# Side-chain swaps in a nanobody against thioredoxin

The target was thioredoxin: MRIEILGTGCPKCKKLEENAVKAVEELEHVEVVKVEDMDKILSYGVMMTPALAIDGKVVSSGKVADVEEIEKLIERAKKWGRGRN

The starting binder was a nanobody: QVQLQESGGGLVQAGGSLRLSCAASGNIDSIIKNGWYRQAPGKERELVASITRRGRTKYADSVKGRFTISRDNAKNTVYLQMNSLKPEDTAVYYCAAVRLIRLNENTYRINGYDYWGQGTQVTVSS

Backbone model:
Amino acid sequence: MRIEILGTGCPKCKKLEENAVKAVEELEHVEVVKVEDMDKILSYGVMMTPALAIDGKVVSSGKVADVEEIEKLIERAKKWGRGRN
Amino acid sequence: QVQLQESGGGLVQAGGSLRLSCAASGNIDSIIKNGWYRQAPGKERELVASITRRGRTKYADSVKGRFTISRDNAKNTVYLQMNSLKPEDTAVYYCAAVRLIRLNENTYRINGYDYWGQGTQVTVSS
């Protein structure tokens, strides 16, 4: 699973990163990536940062999702991976 | 790098108690989850208890209410308090850790329980 924090290093972006790292503490086989390049952020179709993407899909934008919300988004994304098989 | 060292195993009579300790050294700030596993002869290694850096705990059904996992951050040590021990608890007990690995300025990785102690024998006599 790949979790991407989309944002240019602002205080809200740093808080989202902190929340995401906490949300993944119970997981295994996960990457958490900061994406700070604006051209790359725009390529996701994101107009408002900070944003969160899971396995290439934007699941939150324009807000600082809290740890519990990120955990829920992760669980929904796991069902997505199973659905593809 | 992380090194883990178990202690506190031994021989105890049924109904007794033991406290296992797992001292961590090396890059301990990167540890985000600790676990205790056990392996009885002829059985697969099983998770007994885990604790995250934020203090969330999980227990195997067979030990709930009898075993307690805890962590002392000042000593970099994780404990397993084992009460009301049964002969079925006889096993080699291993501590293990999951690290948050920083690959570069922008990327963290979490693999799995990649770091293990050597194990400590717990024997519960009837």

Residues are numbered sequentially along each chain, not by an antibody scheme. All structures and binding effects here came from computation rather than measurement.

The site had two parts. The binder's CDR1 and CDR2 loops faced an acidic patch formed by the target's Glu25, Glu26, Glu28 and Glu71. Its CDR3 ran alongside the target strand from His29 to Lys34, pairing backbone to backbone. Each variant was built from the incumbent, the best design up to that point, and compared with it.

1. When Gly112 to Arg was introduced into CDR3, predicted binding was greatly weakened. The glycine had lain just within reach of the target's Glu28 and His29, and the variant could not be placed reliably. Arginine might seem a natural partner for Glu28, but the loop may have needed glycine's small size or backbone freedom.

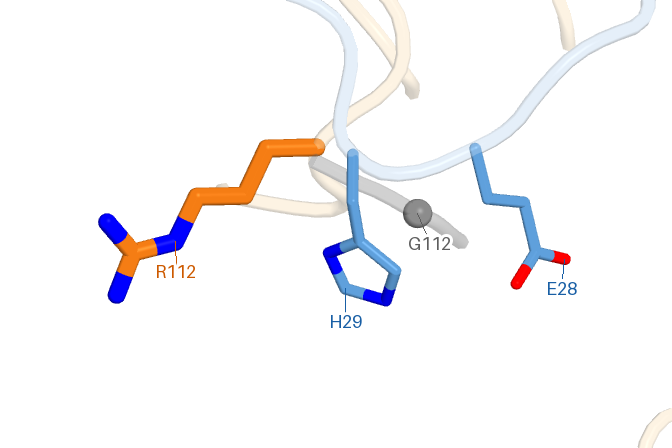
Gly112 to Arg beside the target's Glu28 and His29, with the old side chain gray, the new one orange and target residues blue. Here and below, any dashes link polar atoms that lie close in one sampled model; only those that persist from model to model count as bonds in the text.

2. The Tyr108 to Ser swap in CDR3 severely compromised predicted affinity. The tyrosine had paired through its backbone with the target's Val32, whereas the variant had no dependable binding geometry. Serine offers the same backbone groups, so the ring probably helped to shape or seat the loop.

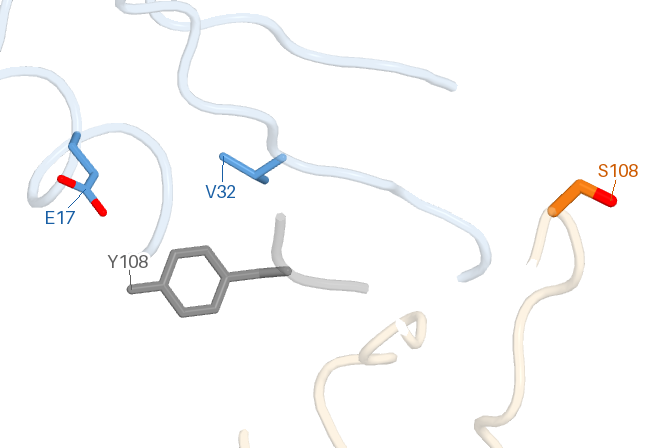
Tyr108 to Ser, laid onto the earlier design's pose, with the target's Glu17 and Val32.

3. Under Arg53 to Asn in CDR2, modelled binding was essentially unaffected. A salt bridge to the target's Glu25 gave way to a glancing contact. The bridge seemed dispensable, perhaps because the binder's Arg54 also engaged that glutamate.

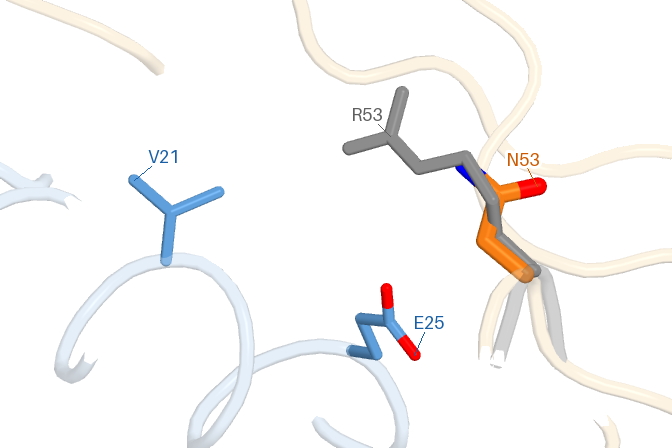
Arg53 to Asn, with the target's Val21 and Glu25.

4. In comparison to the incumbent, the binder carrying Asn106 to Arg showed little change in predicted affinity. Both residues at this CDR3 position lay against the target's Lys34 and paired with its backbone, an interaction that needs no particular side-chain charge.

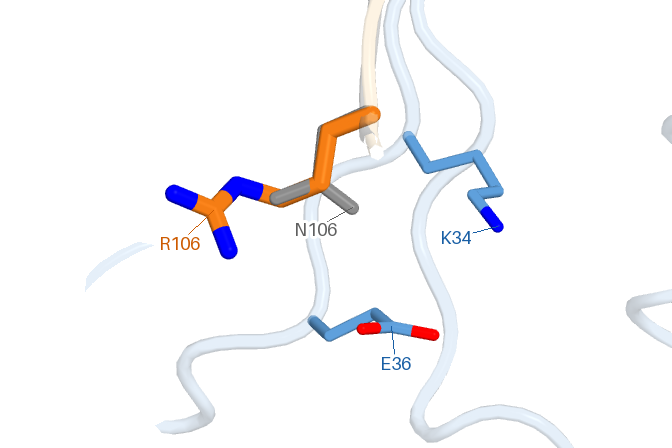
Asn106 to Arg, with the target's Lys34 and Glu36.

5. With Lys58 to Arg in CDR2, predicted binding improved, and this variant became the incumbent. The salt bridge to the target's Glu26 persisted, while the binder's Arg54 gained a hydrogen bond to the backbone of the target's Lys22. Arginine's broad, flat guanidinium group may have met the carboxylate better and helped settle the loop.

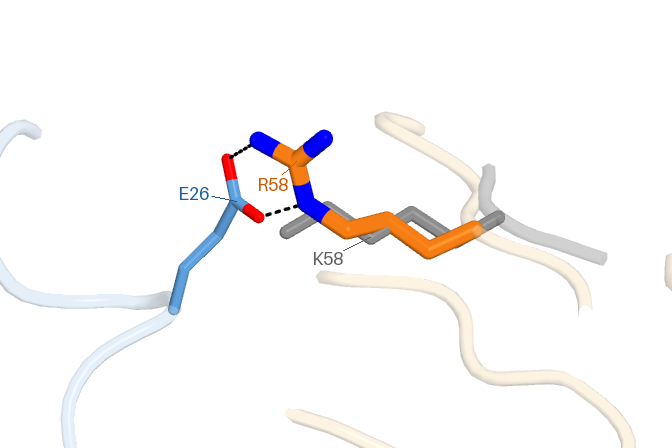
Lys58 to Arg, with the target's Glu26.

6. When Asn106 to Ile was introduced, computed binding was weakened. The contacts with the target's Lys34 survived, but the binder's Arg54 lost its backbone hydrogen bond and close packing with the target's Glu25. Isoleucine branches next to the backbone and may have shifted the binder slightly, although the local contacts gave no explanation.

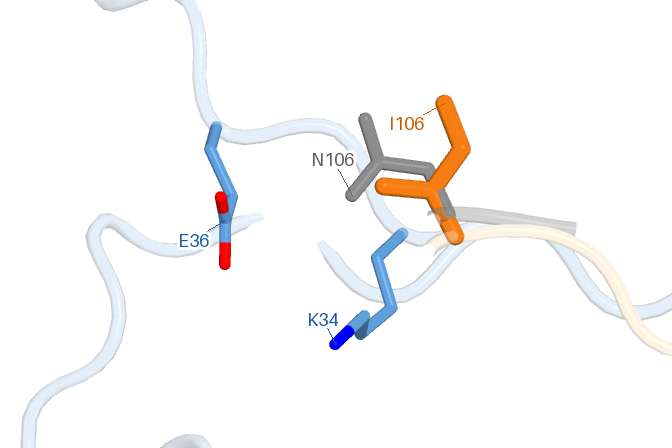
Asn106 to Ile, with the target's Lys34 and Glu36.

7. The Arg54 to Asn swap in CDR2 compromised predicted affinity. Arginine had bridged the target's Glu25 and Glu71, rested against Lys22 and Glu25, and hydrogen-bonded to the Lys22 backbone. Asparagine only brushed Glu25, apparently lacking the length and charge to span these residues.

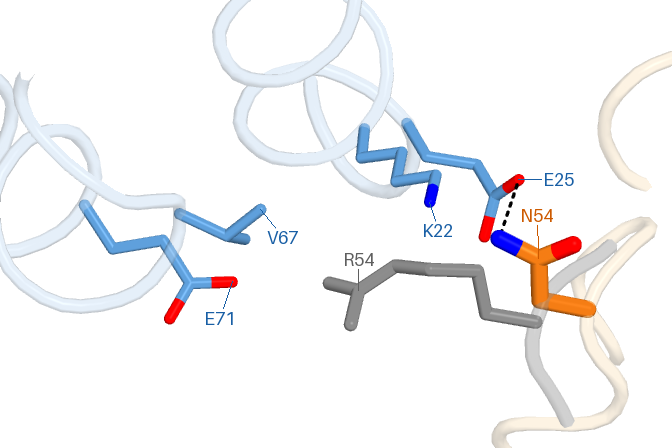
Arg54 to Asn, with the target's Lys22, Glu25, Val67 and Glu71.

8. Under Gly112 to Trp, modelled binding was far worse. The glycine's light contact with the target's Glu28 and His29 again gave way to an uncertain placement of the binder. Charged and aromatic replacements had fared alike, pointing to space or backbone shape as the constraint.

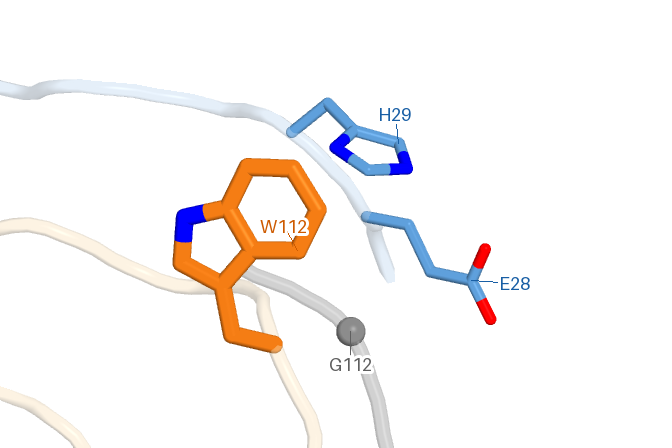
Gly112 to Trp, with the target's Glu28 and His29.

9. In comparison to the incumbent, the binder carrying Thr52 to Ile in CDR2 showed a gain in predicted affinity and was carried forward. Both residues rested against the target's Glu25 and Glu26, whose side-chain carbons may have suited the more hydrophobic isoleucine. Elsewhere, the binder's Tyr108 settled against the target's Val21 and Val32, while its Arg56 lost packing with Glu26.

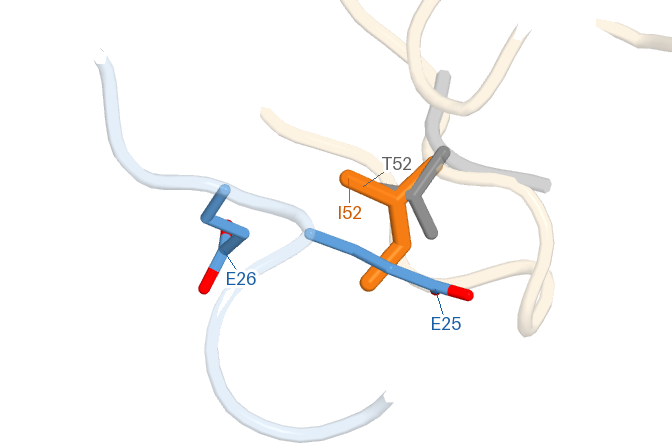
Thr52 to Ile, with the target's Glu25 and Glu26.

10. With Arg53 to Lys, predicted binding was about the same. Lysine retained the positive charge but only grazed the target's Glu25, further suggesting that the salt bridge from this position contributed little.

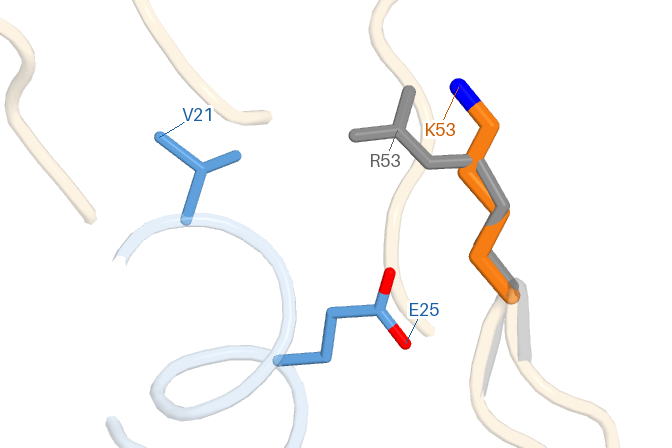
Arg53 to Lys, with the target's Val21 and Glu25.

11. When Arg53 to Asp, Glu105 to Asn, Thr107 to Ser and Ile110 to Ser were introduced together, predicted binding was greatly weakened. Asp53 put a negative charge beside the target's Glu25. In CDR3, Asn105 kept a backbone hydrogen bond to the target's Lys34, and Ser107 moved against Val33. Ser110 gave up isoleucine's packing on Val24, and both it and the binder's Asn111 lost backbone pairing with His29, though new bonds formed to the Glu28 backbone. Repulsion and disturbed strand pairing were plausible causes, but no single swap could be blamed.

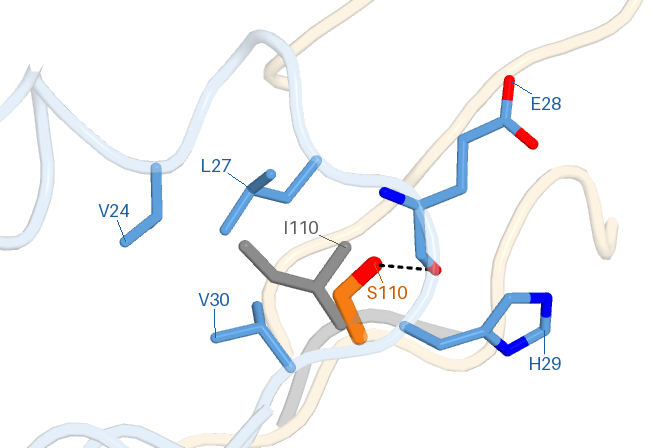
Ile110 to Ser, with the target's Val24, Leu27, Glu28, His29 and Val30.

12. The Ile52 to Tyr swap sharply compromised predicted affinity. Tyrosine stayed against the target's Glu26 but left Glu25. The binder's Lys33 lost its hold on Glu26, and its Arg54 lost the bond to the Lys22 backbone. The ring probably crowded these neighbors, and new CDR3 packing against the target's Val21 and Val30 did not compensate.

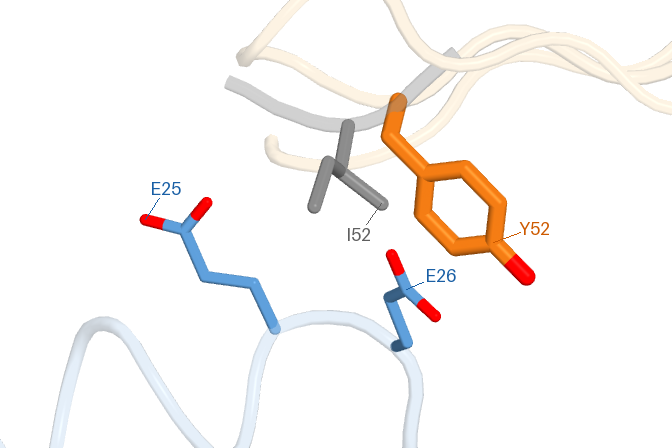
Ile52 to Tyr, with the target's Glu25 and Glu26.

13. Under Leu103 to Lys in CDR3, modelled binding was essentially unaffected. A marginal contact with the target's Glu31 became a salt bridge. Such pairs often yield little net benefit, because both charges must give up favorable interactions with water.

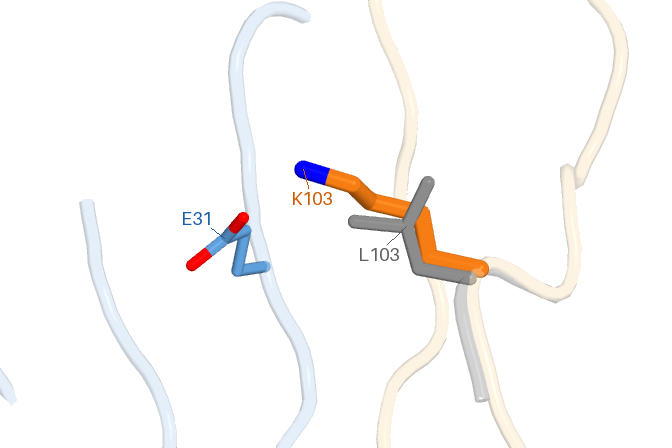
Leu103 to Lys, with the target's Glu31.

14. In comparison to the incumbent, the binder carrying Glu105 to Trp showed no appreciable change in predicted affinity. Tryptophan lay against the target's Lys34 in place of a backbone hydrogen bond, and the binder's Asn106 gained a bond to the Lys34 backbone. The exchange appeared roughly even.

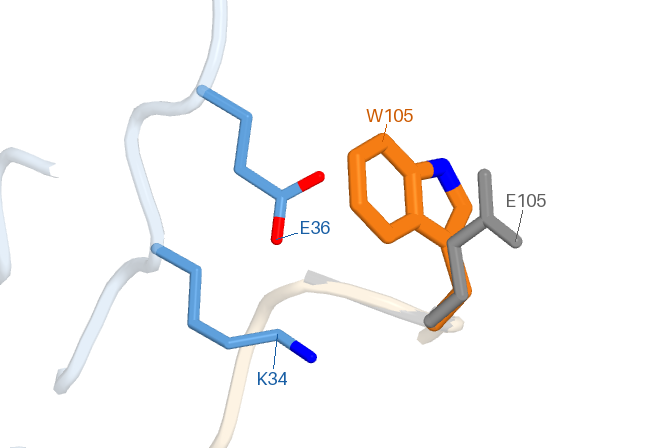
Glu105 to Trp, with the target's Lys34 and Glu36.

15. With Arg102 to Gln, Thr107 to Phe, Arg109 to Val and Ile110 to Tyr combined in CDR3, predicted binding suffered greatly. In the incumbent, these positions had lain near the target's Lys34, Val32 and Val33, Glu31, and Val24, respectively, with Ile110 also pairing to the strand. The variant had no trustworthy placement. New bulk along the strand may have outweighed any relief of repulsion between Arg102 and Lys34, but the effects were inseparable.

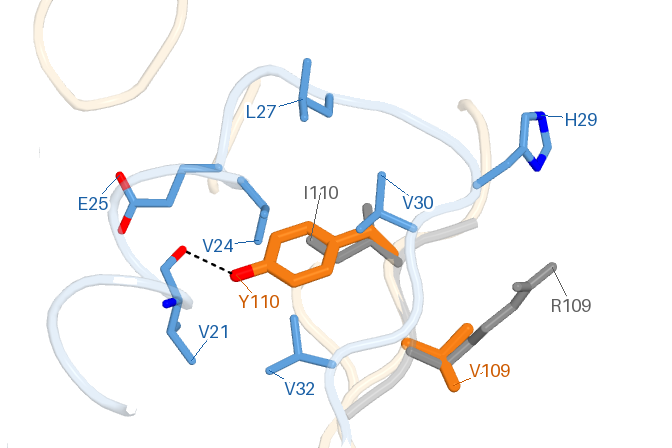
Ile110 to Tyr and Arg109 to Val, with the target's Val21, Val24, Glu25, Leu27, His29, Val30 and Val32.

16. When Arg53 to Asn was introduced again, now alongside Ile52 and Arg58, computed binding was essentially unchanged. The salt bridge to the target's Glu25 was replaced by a hydrogen bond from the binder's backbone, and the neighboring Arg54 lost packing with that glutamate. Position 53 remained tolerant of this neutral residue.

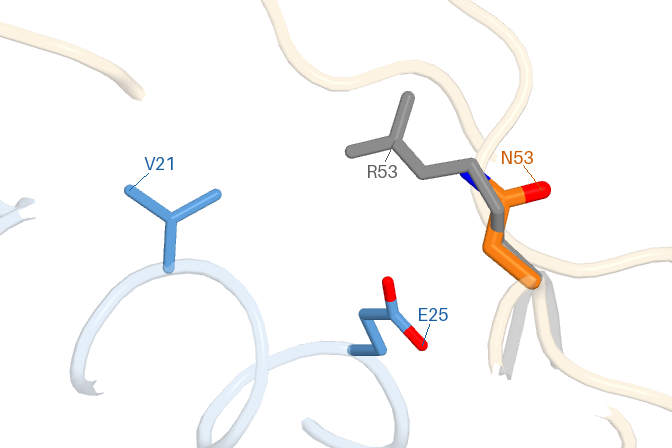
Arg53 to Asn, with the target's Val21 and Glu25.

17. The Arg54 to His swap reduced predicted affinity. Histidine hydrogen-bonded to the target's Glu25 but lost the salt bridges to Glu25 and Glu71 and the contacts with Lys22. Being shorter and mostly uncharged, it probably shared asparagine's limitations.

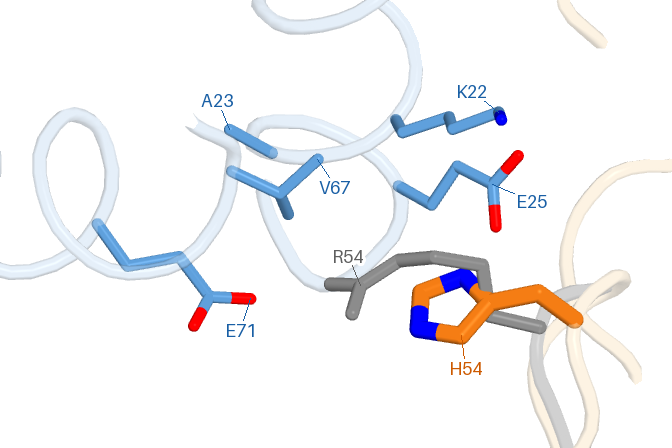
Arg54 to His, with the target's Lys22, Ala23, Glu25, Val67 and Glu71.

18. Under Asn106 to Trp, modelled binding was about the same. Backbone pairing and packing with the target's Lys34 both remained. Bulk alone therefore seemed unlikely to explain the earlier result with isoleucine.

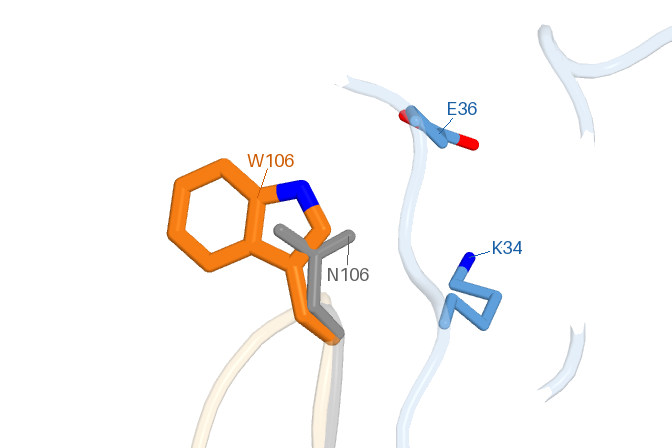
Asn106 to Trp, with the target's Lys34 and Glu36.

19. In comparison to the incumbent, the binder carrying Lys33 to Arg, Arg53 to Lys, Asn106 to Tyr and Ile110 to Val showed a gain in predicted affinity and replaced it. In CDR1, Arg33 kept the salt bridge to the target's Glu28 and extended hydrogen bonding from the Glu26 backbone to those of Glu25 and Leu27. Lys53 relinquished the Glu25 bridge, Tyr106 preserved the Lys34 contacts, and Val110 maintained strand pairing without packing on Val24. The binder's Tyr108 also came to rest against the target's Glu17. Arg33 offered a plausible explanation, but it was never tested alone, so the gain belonged to the combination.

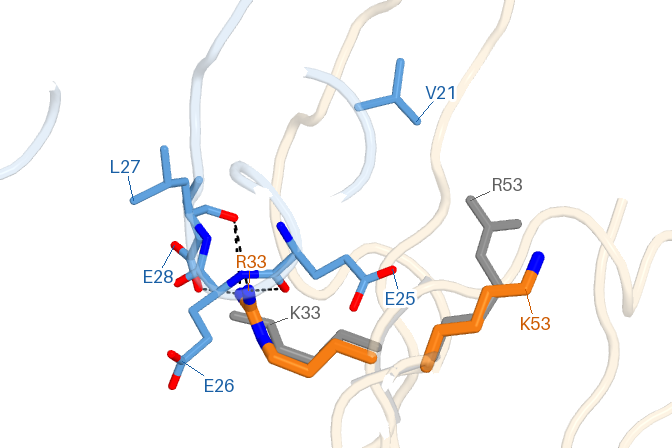
Lys33 to Arg and Arg53 to Lys, with the target's Val21, Glu25, Glu26, Leu27 and Glu28.

That variant was the best overall, with a confidently modelled interface and far better predicted binding than the start. It carried Arg33, Ile52, Lys53, Arg58, Tyr106 and Val110: QVQLQESGGGLVQAGGSLRLSCAASGNIDSIIRNGWYRQAPGKERELVASIIKRGRTRYADSVKGRFTISRDNAKNTVYLQMNSLKPEDTAVYYCAAVRLIRLNEYTYRVNGYDYWGQGTQVTVSS

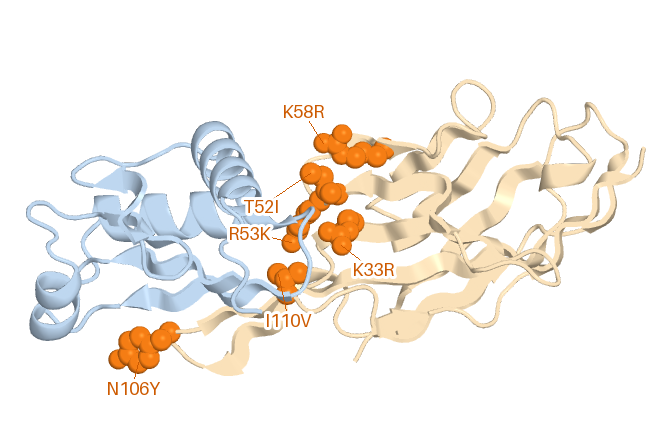
The final complex, with the target pale blue, the binder pale orange and side chains that differ from the start as orange spheres.

Against the target's acidic patch, the predictions favored long, positive side chains in particular places. The evidence was clearest for arginine at binder position 54, spanning Glu25 and Glu71, and at 58, facing Glu26. Arg33 and Arg56 completed this network, though their individual contributions were not established. Position 52 favored a compact hydrophobic residue, isoleucine. Salt bridges from positions 53 and 103 made little predicted difference.

Along the target's strand, the predictions favored preserving CDR3 backbone pairing, with Tyr108 lying against Val21 and Val32 and glycine at 112. Position 110 held isoleucine or valine in every leading design, while 105 and 106 accepted large side chains. The predictions argued against bulk at 112, serine at 108, tyrosine at 52, shorter uncharged residues at 54 and isoleucine at 106. Aspartate at 53 and serine or tyrosine at 110 also warranted caution, although they were tested only in combinations.